The nanobody in this run covers a largely hydrophobic patch on a Trm112 family protein from Actinomycetes. The patch takes in a short helix near the target's N-terminus, the loop that follows it, and a second loop further along the chain.

Target sequence: MVVGLDPQLMEILACPCPQHGKLSSGTAANPEADALTCATCGRSFPVVDGIPVLLLTEALPGTGPEPDQVDGGPGRRREPGSG

Starting nanobody: EVQLLESGGGLVQAGDSLRLSCAASGRIDSNYLMGWFRQAPGKEREFVAAILWGVGNTYYADSVKGRFTISRDNAKNTVYLQMNSLKPEDTAIYYCAALRLERYPSGRYSIGGAYWGQGTQVTVSS

The predicted pose of the binder on its target:
Amino acid sequence: MVVGLDPQLMEILACPCPQHGKLSSGTAANPEADALTCATCGRSFPVVDGIPVLLLTEALPGTGPEPDQVDGGPGRRREPGSG
Amino acid sequence: EVQLLESGGGLVQAGDSLRLSCAASGRIDSNYLMGWFRQAPGKEREFVAAILWGVGNTYYADSVKGRFTISRDNAKNTVYLQMNSLKPEDTAIYYCAALRLERYPSGRYSIGGAYWGQGTQVTVSS
Repeated sequence: MVVGLDPQLMEILACPCPQHGKLSSGTAANPEADALTCATCGRSFPVVDGIPVLLLTEALPGTGPEPDQVDGGPGRRREPGSG
Repeated sequence: EVQLLESGGGLVQAGDSLRLSCAASGRIDSNYLMGWFRQAPGKEREFVAAILWGVGNTYYADSVKGRFTISRDNAKNTVYLQMNSLKPEDTAIYYCAALRLERYPSGRYSIGGAYWGQGTQVTVSS
């Protein structure tokens, strides 16, 4: 089972990225993966025990924004843009 | 800090009903999604149903829609799962979970953590 969450529950969830993007089931490479992917930042998050792990530090390796834009600091958007 | 105790499981026949209860100790507020998950032998734990503690909206896995109903009693700090028209494929250990939410200005949420109960066995024989 990819992700068994109710679609309406999926709609109230948001990515922890600065844009709080909408989440979709699966990954770009595998729509059947047990993960959720942010439509805005591209990060994918694992689903563990049926629960999406929506923490930036837990995003799947190789997913998300440009390598020089990965969090760890630059996501401190107290200035221009959200990002 | 949140402890969960499930009860109400048992052995029943296909077509029967059961009601599970999950009593929470500790503070449950509007920032929690309370829910039921289940795990059959040899399978991964899967979502069954959830309820937003504050507003009371409910959510269900497709496999249980129309047969299971989740509800809550705020005064008793308790979540219920009414399971009707049970099938052998509903056989599993059922876990109560309390998912702590992080609310964003948009009104949507991320999930910051989870507390689990010990589980209660439901067995449905044909």

Numbering runs sequentially along each chain, with no antibody scheme applied. The target's helix carries Q8, L9, E11 and I12, the following loop includes A14, P16 and H20, and the second loop runs from D49 to L55. Each round edits the baseline, meaning the best design so far. Every structure and outcome here is a computed prediction, and none has been tested experimentally.

## Round 1: L33Y and Y59F

What happens when CDR1 gains an aromatic ring through L33Y and CDR2 loses a hydroxyl through Y59F?

Prediction: The pair underperforms in silico. Binder L33 originally rests against target L9. Tyrosine keeps that contact and adds a hydrogen bond to target D6, but F59 no longer reaches L9 or I12, and framework F37 loses target G50 and I51. The bulkier residue at 33 may be nudging its neighbors out of place.

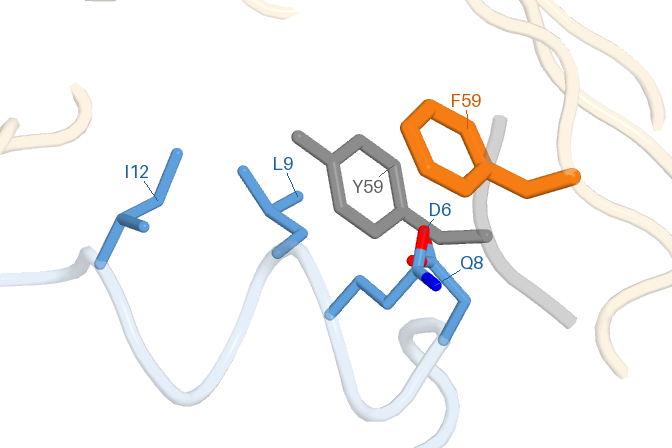
Y59F, with the old side chain in gray, the new one in orange and target D6, Q8, L9 and I12 in blue. Here and below, any dashes link polar atoms that lie close in one sampled model; only those that persist from model to model count as bonds in the text.

## Round 2: L33A and Y59F

How does the same Y59F edit fare alongside L33A?

Prediction: The combination is predicted to be neutral, and the baseline stays. A33 is too short to reach target L9, while F59 keeps the tyrosine's contacts with target D6, Q8, L9 and I12. Only position 33 differs from round 1, which suggests that a ring there costs more than a gap.

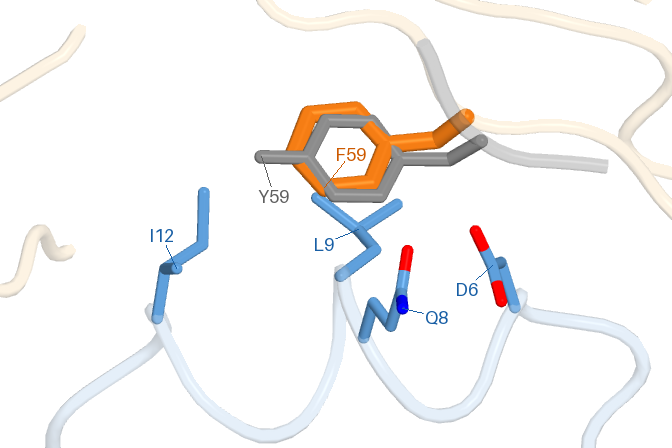
Y59F beside target D6, Q8, L9 and I12.

## Round 3: L33F and P105R

What about L33F in CDR1 together with P105R in CDR3?

Prediction: Computed binding goes down. F33 touches target I12 as well as L9, but binder Y59 and Y60 both lose their hold on target D6. P105 only grazes target H20, and arginine finds no lasting partner. Crowding at 33 is again plausible, though either edit could be responsible.

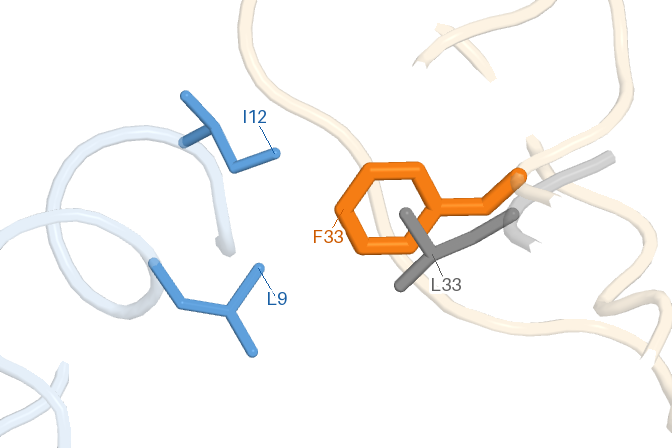
L33F with target L9 and I12.

## Round 4: S106N and G112T

What do two CDR3 edits, S106N and G112T, do to the design?

Prediction: Predicted affinity increases, and both edits enter the baseline. Neither original residue has a consistent contact with the target. Now N106 hydrogen-bonds to the backbone of target H20, and T112, whose methyl group suits a leucine neighbor, lies against target L55. Either new contact, or both, could explain the gain.

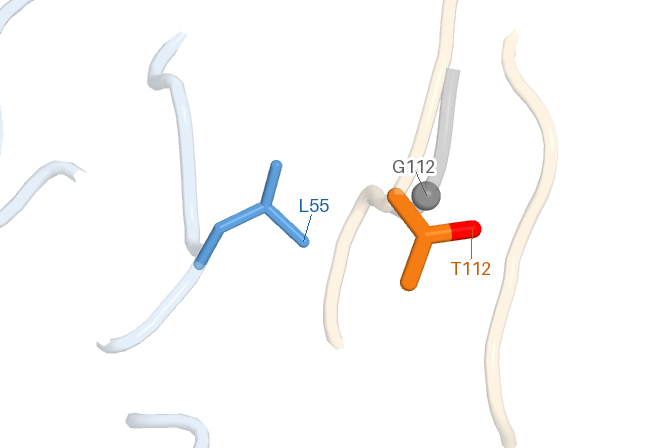
G112T next to target L55.

## Round 5: Y104L and P105S

How does CDR3 respond to the adjacent edits Y104L and P105S?

Prediction: This design comes out ahead in the prediction and becomes the baseline. L104 keeps the tyrosine's contacts with target A14 and H20 but gives up P16. Serine offers a hydroxyl and a backbone NH, both absent from proline, and S105 hydrogen-bonds to H20 through side chain and backbone. Binder N106 trades its own hydrogen bond for packing against H20. A better grip on this histidine may be the reason, although the edits are not tested separately.

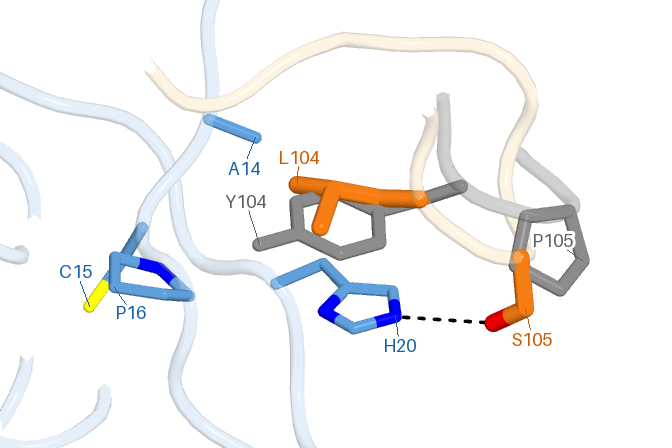
Y104L and P105S with target A14, C15, P16 and H20.

## Round 6: L33M and S110L

What follows from L33M in CDR1 and S110L in CDR3?

Prediction: The pair is predicted to be deleterious. M33 meets target L9 just as leucine does. S110 sits against target P16 and L54, whereas L110 touches A14 instead, and binder L104 loses its own contact with A14. Leucine may be too large for position 110.

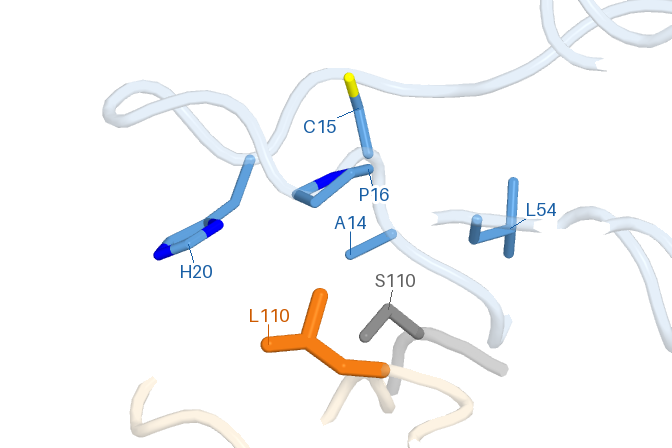
S110L among target A14, C15, P16, H20 and L54.

## Round 7: A114K

What does a long, positively charged side chain do late in CDR3, with A114K?

Prediction: Computed binding is essentially unchanged, so the edit is not kept. A114 only brushes target I51. Lysine lays its chain along target I51 and V53 and hydrogen-bonds to the backbone of V48. Meanwhile binder Y59 loses target I12 and binder S110 loses target P16, which may cancel the benefit.

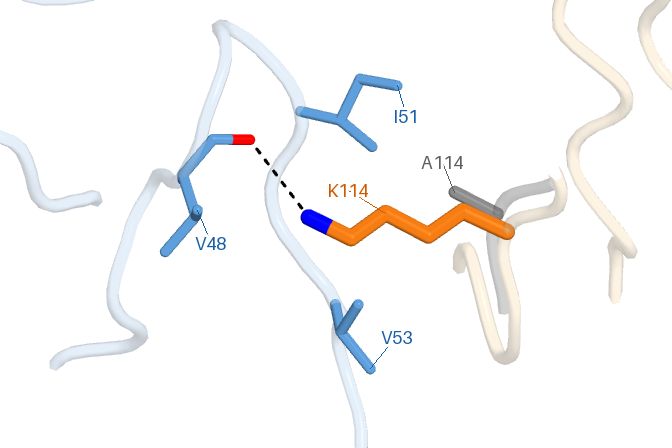
A114K with target V48, I51 and V53.

## Round 8: Y59R and N106R

How do arginines fare in CDR2 and CDR3, through Y59R and N106R?

Prediction: Predicted affinity decreases sharply. R59 forms a salt bridge with target E11 and a hydrogen bond to the Q8 backbone, but abandons the tyrosine's contacts with L9 and I12. Binder L33 and L52 also lose the helix. R106 leaves target H20, and binder S105 loses its backbone bond there. The salt bridge seems a poor trade for these losses.

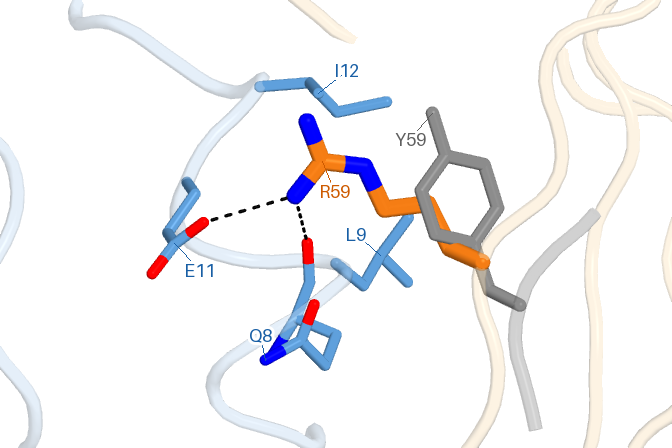
Y59R facing target Q8, L9, E11 and I12.

## Round 9: L33R

What if the only edit is L33R, in CDR1?

Prediction: The design underperforms by a wide margin in silico. The complex cannot be modelled reliably, so its contacts are unknown. Since leucine here lies against target L9, a reasonable guess is that a long, charged side chain is hard to bury in this hydrophobic spot.

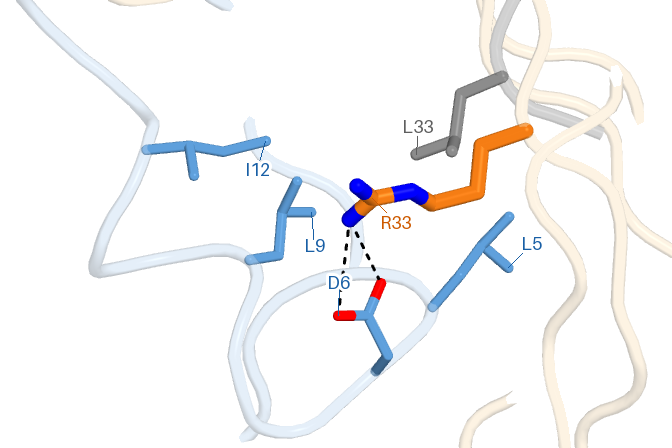
L33R with target L5, D6, L9 and I12.

## Round 10: N106S and T112N

What is the effect of N106S and T112N, both in CDR3?

Prediction: The pair comes out behind in the prediction. S106 still touches target H20 and even hydrogen-bonds to it, but binder S105 loses its bonds to that histidine. The more polar N112 makes only glancing contact with target L55, where threonine sits snugly. Both regions may contribute to the drop.

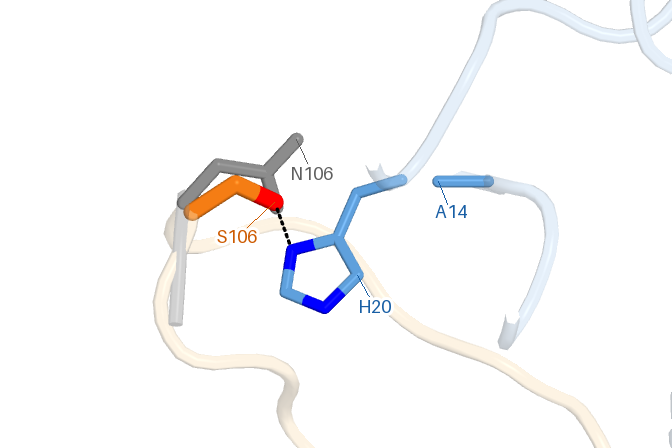
N106S near target A14 and H20.

## Round 11: L52I and L104V

How does the design take two beta-branched replacements, L52I in CDR2 and L104V in CDR3?

Prediction: Computed binding goes down steeply. I52 only skims target I12, against which leucine rests. The shorter V104 keeps target H20 but loses A14, while binder N106 and the S105 backbone both let go of H20. The residues remain hydrophobic, so shape and reach are the likelier problem.

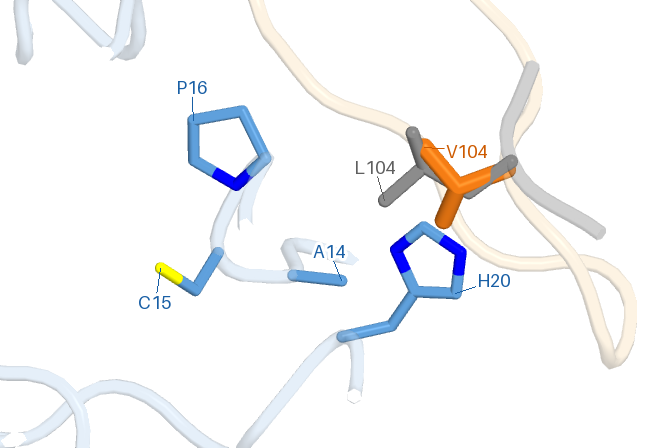
L104V with target A14, C15, P16 and H20.

## Round 12: N106S and A114Y

What happens when N106S is paired with A114Y in CDR3?

Prediction: Together they are predicted to be strongly deleterious. Y114 extends alanine's faint contact into packing against target I51 and V53, but binder Y59 loses target I12. S106 drifts from target H20, and binder S105 loses its hydrogen bonds there, as in round 10. That repetition hints that N106 helps position S105.

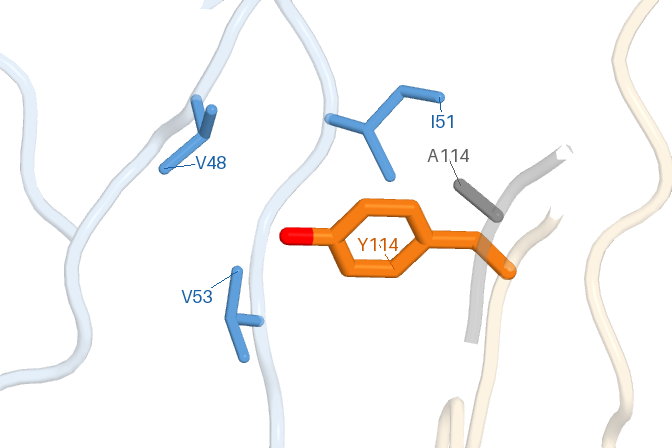
A114Y beside target V48, I51 and V53.

## Round 13: S110A

What does removing a single CDR3 hydroxyl do, with S110A?

Prediction: The edit outperforms the baseline in silico and is carried forward. A110 keeps serine's contact with target L54 and drops P16, while binder I111 loses its packing against L54. The contacts alone do not explain the gain. Possibly a methyl group is easier to bury beside leucine than a hydroxyl is.

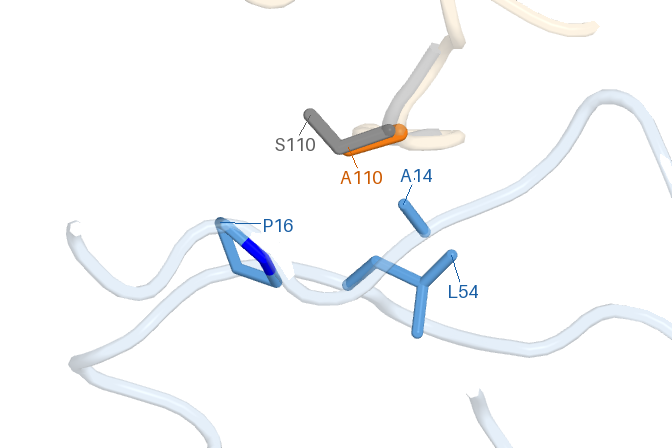
S110A with target A14, P16 and L54.

## Round 14: L33E and L104N

How do polar replacements fare, with L33E in CDR1 and L104N in CDR3?

Prediction: The design falls far behind in the prediction. E33 loses leucine's contact with target L9. Since alanine is tolerated here in round 2, any harm probably comes from the charge more than the missing contact. N104 keeps target H20 but loses A14, and binder N106 and the S105 backbone release H20, echoing L104V.

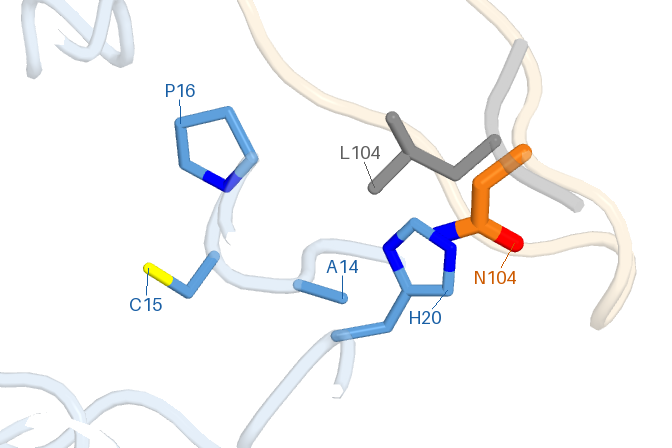
L104N near target A14, C15, P16 and H20.

## Round 15: L52V and Y59N

What comes of two smaller side chains in CDR2, L52V and Y59N?

Prediction: A large decrease in predicted affinity follows. L52 touches target I12 only lightly in this baseline, and valine loses even that. N59 stays by target D6 and hydrogen-bonds to Q8, but gives up L9 and I12. As with Y59R, a polar bond appears unable to replace a ring covering the helix.

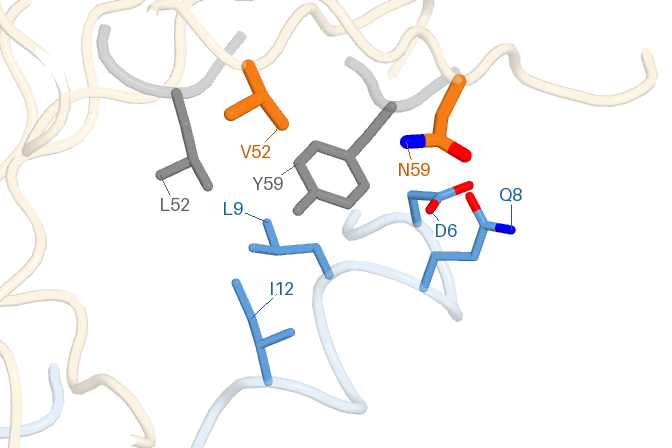
Y59N and L52V with target D6, Q8, L9 and I12.

## Round 16: Y59F and A110G

What results from Y59F in CDR2 combined with A110G in CDR3?

Prediction: Computed binding goes down markedly, and the baseline stands. F59 loses target D6 but retains Q8, L9 and I12. G110 has only faint contact with target A14 and L54, though binder I111 regains its packing against L54. Because Y59F is tolerated in round 2, suspicion falls on glycine, which removes a methyl group and may loosen the loop. The pairing leaves that unproven.

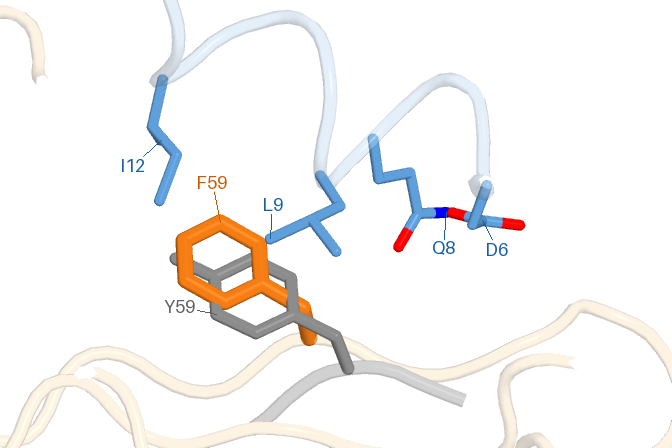
Y59F against target D6, Q8, L9 and I12.

## What this target wants

The best design is the one from round 13, carrying Y104L, P105S, S106N, S110A and G112T. It comes out far ahead of the starting nanobody in the prediction, with a confidently modelled interface.

Final sequence: EVQLLESGGGLVQAGDSLRLSCAASGRIDSNYLMGWFRQAPGKEREFVAAILWGVGNTYYADSVKGRFTISRDNAKNTVYLQMNSLKPEDTAIYYCAALRLERLSNGRYAITGAYWGQGTQVTVSS

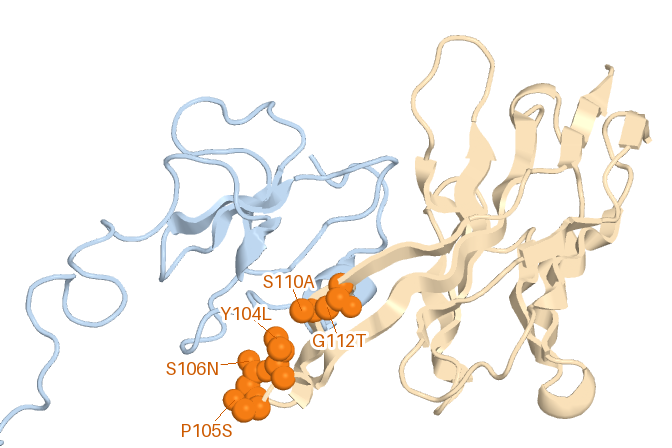
The final complex, with the target in pale blue, the binder in pale orange and side chains that differ from the start as orange spheres.

On the target's helix, the predictions favor hydrophobic cover for L9 and I12: an aromatic ring at binder 59 and a modest nonpolar residue at 33. Designs with rings, methionine or charges at 33, arginine or asparagine at 59, or beta-branched residues at 52 all fare worse, although most of these edits come in pairs.

Around target A14 and H20, they favor leucine at binder 104, a hydrogen-bonding serine at 105 and asparagine at 106. Every design that loses the S105 backbone bond falls behind. Beside target L54 and L55, they favor alanine at 110, apparently big enough to make contact without crowding, and threonine at 112. Extra contacts from 114 bring no predicted gain.

The rest of the modelled interface is never edited, so its preferences are untested. Binder R108 and Y109 hydrogen-bond to the backbone around target E11 to A14, I111 pairs with the backbone of target L54, F47 covers target L5 and L9, and F37, L99 and W116 surround target I51. Overall, the predictions favor well-fitted side chains that preserve this arrangement over new bonds that disturb it.